Nanobody mutations at the surface of a bacterial HicB-like antitoxin

How can one binder suit a surface that mixes exposed hydrophobic side chains, backbone groups needing hydrogen-bond partners, and acidic residues? This site, spread across strands, helices and loops, belongs to a bacterial protein containing a HicB-like antitoxin domain.

Target sequence: MKRIIQFHISKGDKYYTAEGVDLPVVTQGKTLDELAVNIQEAVDLHLEGENPADFDIAPNPSVLMNFELPQIHA

Starting nanobody (VHH): EVQLVESGGGLVQPGGSLTLSCAASGFLSPSEAMAWYRQAPGKKRELVAGILYEGITLYMDSVKGRFTISRDNAKNSVYLQMNSLRAEDTAVYYCATVKVLHLAGRDPPNALWGQGTLVTVSS

Structure prediction before any mutation:
Amino acid sequence: MKRIIQFHISKGDKYYTAEGVDLPVVTQGKTLDELAVNIQEAVDLHLEGENPADFDIAPNPSVLMNFELPQIHA
Amino acid sequence: EVQLVESGGGLVQPGGSLTLSCAASGFLSPSEAMAWYRQAPGKKRELVAGILYEGITLYMDSVKGRFTISRDNAKNSVYLQMNSLRAEDTAVYYCATVKVLHLAGRDPPNALWGQGTLVTVSS
Repeated sequence: MKRIIQFHISKGDKYYTAEGVDLPVVTQGKTLDELAVNIQEAVDLHLEGENPADFDIAPNPSVLMNFELPQIHA
Repeated sequence: EVQLVESGGGLVQPGGSLTLSCAASGFLSPSEAMAWYRQAPGKKRELVAGILYEGITLYMDSVKGRFTISRDNAKNSVYLQMNSLRAEDTAVYYCATVKVLHLAGRDPPNALWGQGTLVTVSS
């Protein structure tokens, strides 16, 4: 069972987007703080009334936000 | 206040196609995802497909490869192209705005819903 739920984060024109790697969940936020709140809500909603083991997820998982920064110049 | 106006439902034969349209009237925050849900008789309403402002999509498994969601951000409109329709696709289809797209079988909180459009797939 996974103890860490991963999301791939990217920044579009206006919004950060989050796509679940391990869950069929997608959300967005104007800021990274807002995105983190929306991710927590999305995970809670997806698992509410469900058995997390059906998604290969341990109880009380943590969330890892994988954010690839575009175009780093040194 | 935002209102969602759906169109495009109807009767179609198995293997046929329909395009559903939904336009938001009034201001719709780009932070809201747009989505199509459906409810067959005696079933819970379920997410069919959704799309973020930035174009990221989520589909239920049974419609992948048959349905395509798209949005026109300038018109605050969302479309669902439904191909290779089957009898089990028969339902009332609802346009919605939501903060989160997820495939759990229940309504998201604080969603805005249209009135629905009936799609019947029957020979």

All structures and binding effects here, however plausible, are computed rather than measured. Each mutant is compared with the template, the best design so far. Mutations are always in the binder, and numbering runs sequentially along each chain, without an antibody scheme.

1. What does p.His102Ser do in CDR3? Prediction: The mutant ranks higher and becomes the template. Histidine rests against target Leu45 and His46, whereas serine meets target Val25 and hydrogen-bonds to His46. Binder Tyr53 also gains a backbone hydrogen bond to target Gln28. Histidine may simply fit awkwardly here.

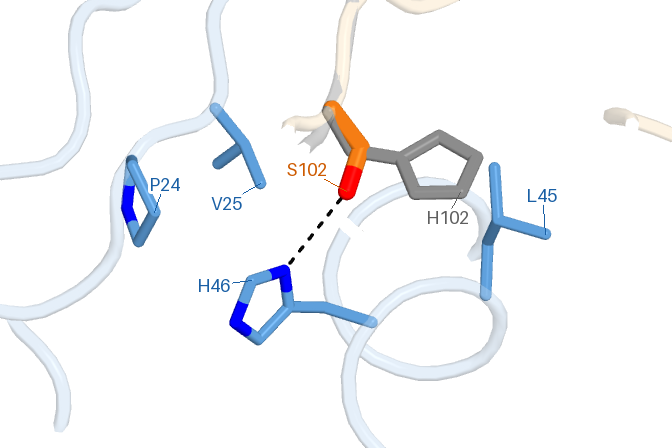
Binder p.His102Ser beside target Val25, Leu45 and His46, with the old side chain gray, the new one orange and target residues blue. The close-ups each come from a single predicted structure, whose polar contacts are dashed; a bond that most other predictions lack is treated as absent in the text.

2. How does p.Glu54Asp fare in CDR2? Prediction: The modelled interaction gets weaker. Glutamate lies along the target loop and hydrogen-bonds to the backbone of its Asp13, Lys14 and Tyr15. Aspartate keeps only a contact with Tyr15, probably because it is too short to reach that backbone.

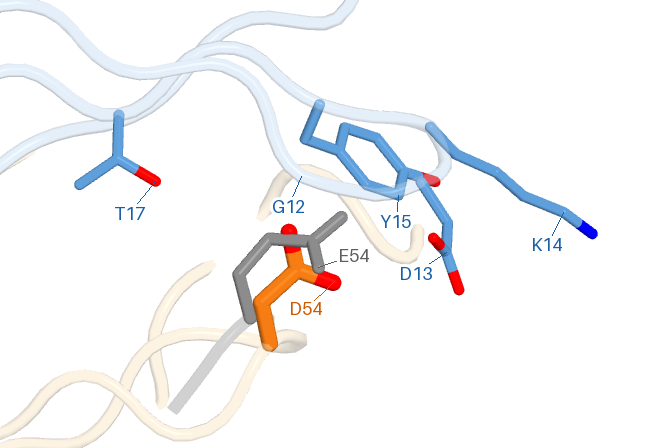
Binder p.Glu54Asp beside target Asp13, Lys14 and Tyr15.

3. What follows the charge reversal p.Glu54Arg? Prediction: The mutant ranks lower. Arginine removes the like-charge pairing with target Asp13 and hydrogen-bonds to target Ser10 and Thr17. It gives up glutamate's bonds to the loop backbone, however, which appear to be worth more.

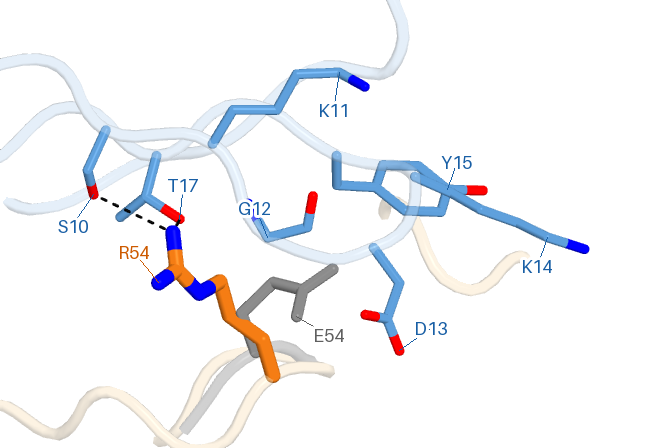
Binder p.Glu54Arg with target Ser10, Asp13 and Thr17.

4. And p.Glu54Lys? Prediction: This mutant is predicted to bind far worse. Lysine only grazes target Lys11, Gly12 and Thr17, and binder Tyr53 loses its packing against target Lys14 and Tyr15. Unlike a carboxylate, a charged amine cannot accept hydrogen bonds from backbone amides.

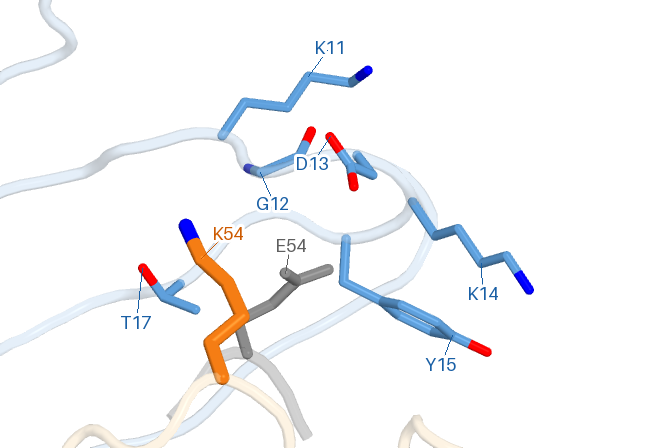
Binder p.Glu54Lys near target Lys11, Gly12 and Thr17.

5. What happens when p.Ala33Gln accompanies p.Tyr53Met? Prediction: The modelled interaction gets much weaker. Gln33 meets target Gln28 more fully than alanine does, but Met53 loses tyrosine's packing against target Lys14 and Tyr15 and its backbone bond to Gln28. Losing the ring may be costly, though neither mutation is tested alone.

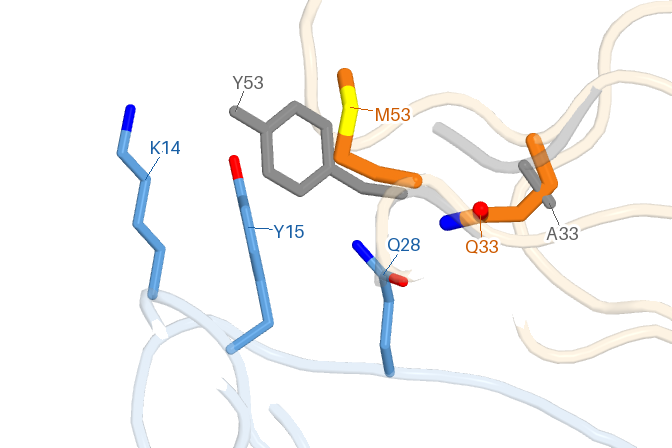
Binder p.Ala33Gln and p.Tyr53Met with target Lys14, Tyr15 and Gln28.

6. What is the effect of p.Ser31Ile in CDR1? Prediction: The ranking is about the same, and serine stays. Isoleucine retains the contact with target Tyr15 and the backbone bond to target Gln28. Its added packing against Gln28 and neighbouring Gly29 brings no evident benefit.

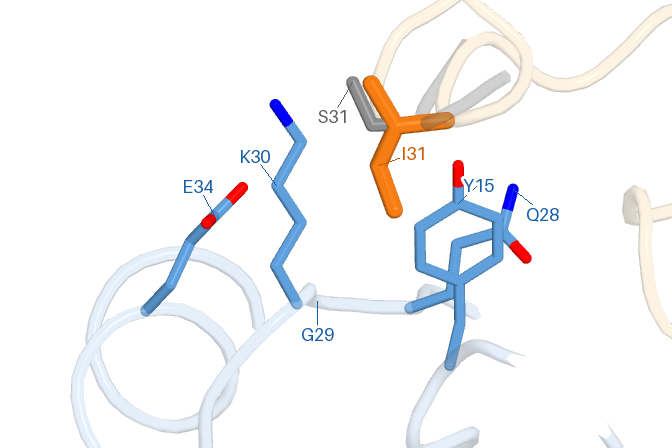
Binder p.Ser31Ile beside target Tyr15, Gln28 and Gly29.

7. How does CDR3 respond to p.Val100Tyr? Prediction: Computed affinity holds roughly steady, so the template keeps valine. Both residues touch target Thr27 and Ala42, but tyrosine trades target Asn38 for Glu41 and Leu45. Binder Lys99 gains a salt bridge to Glu41, without a net advantage.

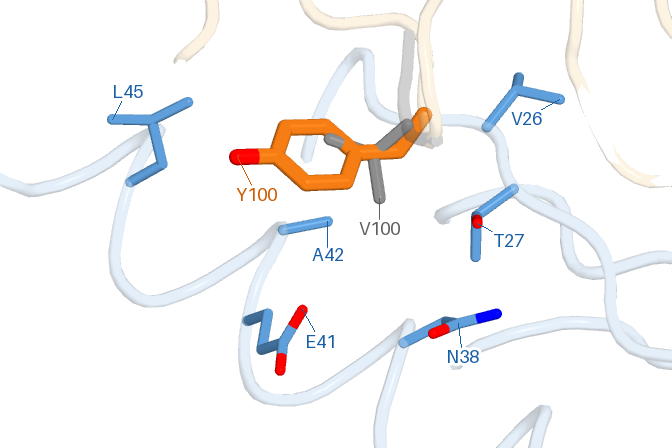
Binder p.Val100Tyr among target Thr27, Asn38, Glu41, Ala42 and Leu45.

8. What comes of pairing p.Leu52Arg with p.Glu54Leu? Prediction: The mutant ranks far lower. In the template, Leu52 covers target Thr17, Val26, Thr27 and Gln28, while Glu54 holds the target loop. The mutant cannot be placed reliably, so no new contacts explain the result or apportion the blame.

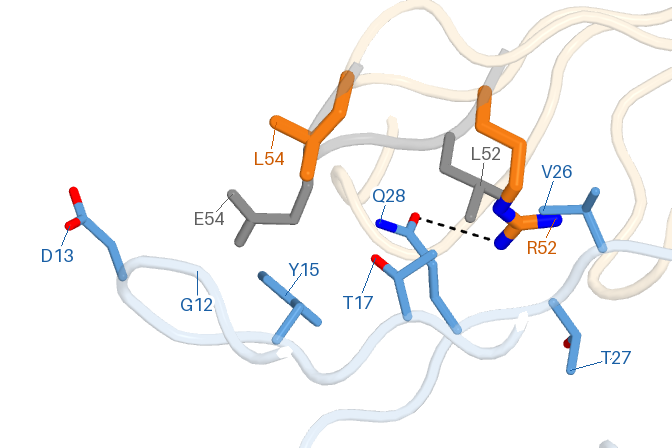
Binder p.Leu52Arg and p.Glu54Leu with target Asp13, Tyr15, Thr17 and Val26.

9. What about p.Leu52His? Prediction: The predicted affinity decreases sharply. Histidine still meets target Val26, Thr27 and Gln28 but loses Thr17, and binder Tyr53 loses contacts with target Tyr15 and Gln28. A flat, polar ring probably fits these strands less well than leucine.

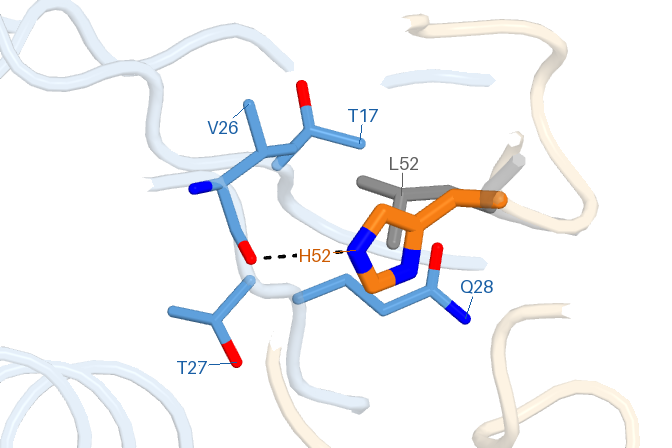
Binder p.Leu52His against target Thr17, Val26, Thr27 and Gln28.

10. Where does p.Ser102Asp rank? Prediction: It is about level with the template, which is retained. Like serine, aspartate touches target Val25 and hydrogen-bonds to target His46. Extra packing against His46 comes with losses elsewhere, including the contact between binder Leu58 and target Pro24.

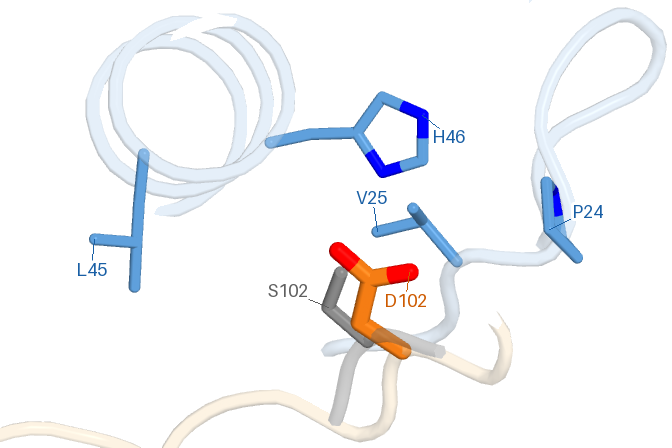
Binder p.Ser102Asp beside target Pro24, Val25 and His46.

11. What does p.Leu101Glu do? Prediction: The mutant is predicted to bind worse. Leucine lies against target Val26, and their backbones hydrogen-bond. Glutamate loses both interactions and sits by target Glu41 in an altered pose, suggesting costs from both broken backbone pairing and charge repulsion.

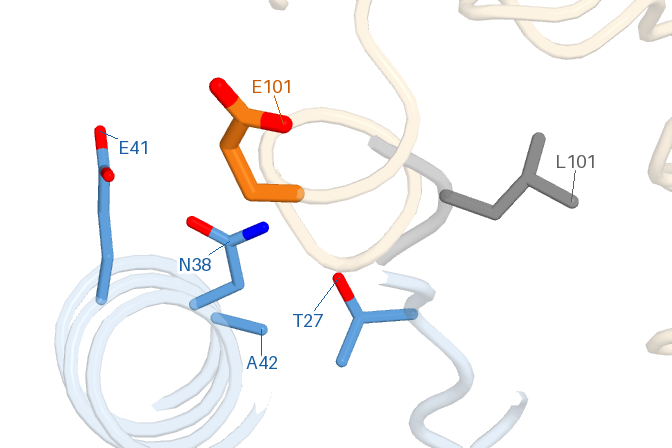
Binder p.Leu101Glu near target Thr27, Asn38, Glu41 and Ala42, with the old binder laid onto the new pose.

12. How do p.Glu32Thr and p.Tyr53Gln fare together? Prediction: The modelled interaction gets weaker. Either residue at binder position 32 merely brushes target Gln28. Gln53 preserves tyrosine's contacts with target Tyr15 and Gln28 but loses Lys14. That hints at a role for the ring, although the mutations are not separated.

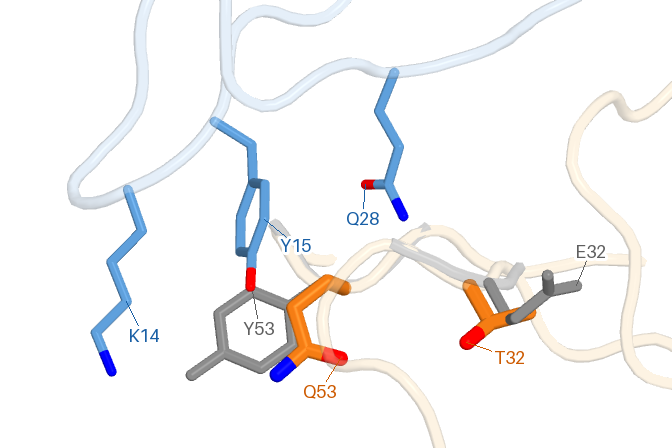
Binder p.Glu32Thr and p.Tyr53Gln with target Lys14, Tyr15 and Gln28.

13. What results from p.Leu58Trp? Prediction: A large decrease in predicted affinity follows. Leucine sits against target Pro24 and Val26, whereas tryptophan finds no lasting contact, and binder residues 52 to 54 also lose some packing. The indole is probably too bulky for this hydrophobic patch.

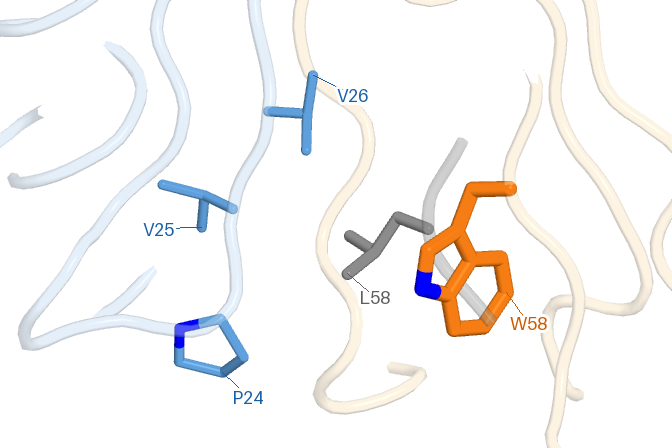
Binder p.Leu58Trp near target Pro24, Val25 and Val26.

14. How does p.Val100Met compare? Prediction: The modelled interaction gets stronger, and this mutant becomes the template. Methionine keeps target Thr27 and Ala42 while exchanging Asn38 for Glu41, with which binder Lys99 forms a salt bridge. Mutant 7 has that bridge too, so methionine's flexible fit against the helix may be the difference.

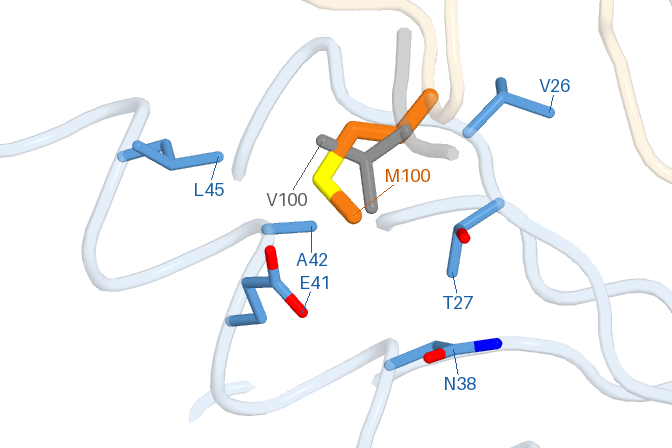
Binder p.Val100Met among target Thr27, Asn38, Glu41 and Ala42.

15. What happens with p.Ser31Leu plus p.Ile56Leu? Prediction: The predicted affinity increases, and both mutations enter the template. Leu31 extends serine's packing from target Tyr15 to Gln28, Gly29 and Lys30. Leu56 keeps target Glu19 and swaps Thr17 for Val26. Either mutation, or both, could account for the gain.

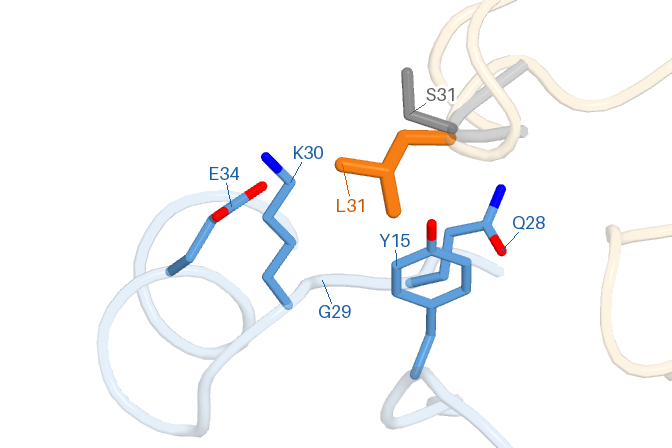
Binder p.Ser31Leu beside target Tyr15, Gln28, Gly29 and Lys30.

16. What is the effect of p.Ser102Arg? Prediction: The ranking is essentially unchanged, and serine remains. Arginine replaces the hydrogen bond to target His46 with packing against target Val25 and Leu45. That bond therefore seems dispensable when other contacts stand in.

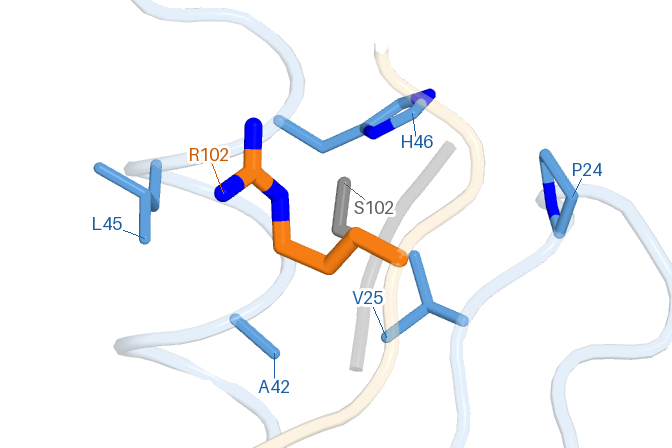
Binder p.Ser102Arg with target Val25, Leu45 and His46.

17. Where does p.Leu31Thr with p.Met100Tyr rank? Prediction: It ranks lower than the template. Thr31 loses leucine's packing against target Gln28, Gly29 and Lys30. Tyr100 gives up target Leu45 but gains Thr27, Asn38 and a hydrogen bond to Glu41. The losses apparently dominate, though each mutation's share is unknown.

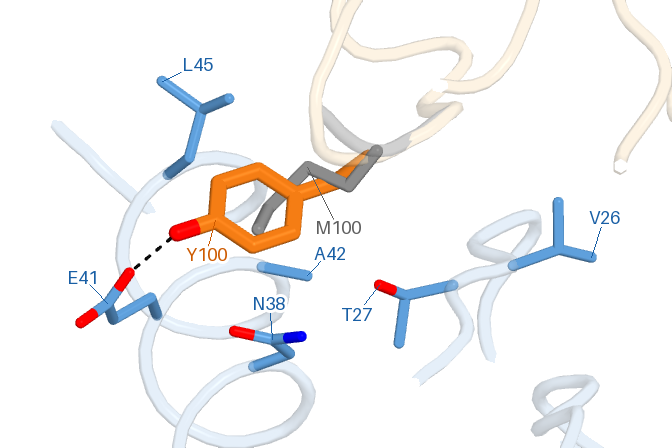
Binder p.Met100Tyr among target Thr27, Asn38, Glu41 and Leu45.

18. What does p.Glu54Gly do? Prediction: The mutant is predicted to bind far worse. Glycine makes no stable target contact, so glutamate's bonds to the loop vanish, and binder Tyr53 loses target Lys14. Removing the negative charge near target Asp13 apparently cannot compensate.

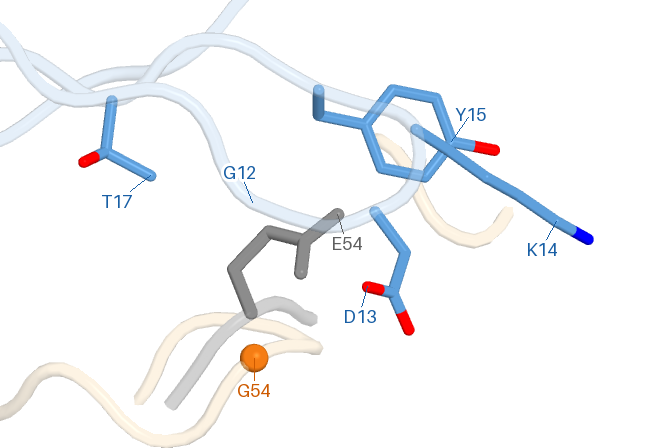
Binder p.Glu54Gly beside target Asp13, Lys14 and Tyr15.

The best design overall is mutant 15, carrying p.Ser31Leu, p.Ile56Leu, p.Val100Met and p.His102Ser. It ranks far higher than the start, and its interface is predicted with moderate confidence.

Final sequence: EVQLVESGGGLVQPGGSLTLSCAASGFLSPLEAMAWYRQAPGKKRELVAGILYEGLTLYMDSVKGRFTISRDNAKNSVYLQMNSLRAEDTAVYYCATVKMLSLAGRDPPNALWGQGTLVTVSS

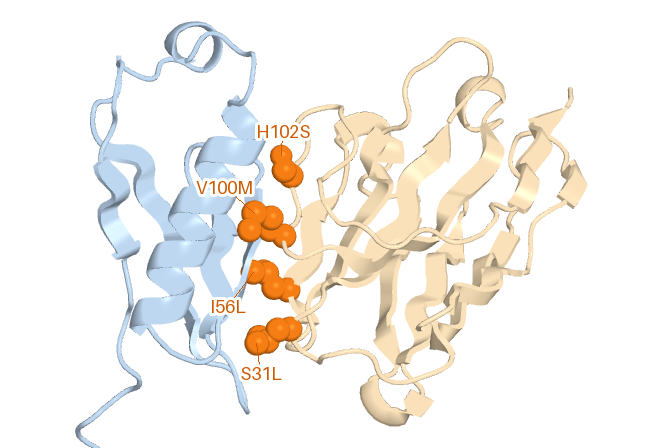
The whole final complex, with the target pale blue, the binder pale orange and side chains that differ from the start as orange spheres.

What does this target want from a binder? In CDR2, the predictions favor Glu54, with the reach and chemistry to hydrogen-bond to the target backbone at residues 13 to 15. They also favor leucines at 52 and 58 around target Val26 and, judging only from paired mutations, tyrosine at 53. In CDR3, they favor Leu101 against target Val26 and flexible, hydrophobic Met100 against the helix, while binder Leu103 and Arg106 supply further bonds to the target backbone. Leu31 and Leu56 are favored as a pair. Position 102 is permissive: serine outranks histidine, and aspartate or arginine does about as well as serine.

The predictions argue against shortening, removing or reversing the charge of the side chain at 54, and against a polar ring at 52, a bulky ring at 58 or an acid at 101.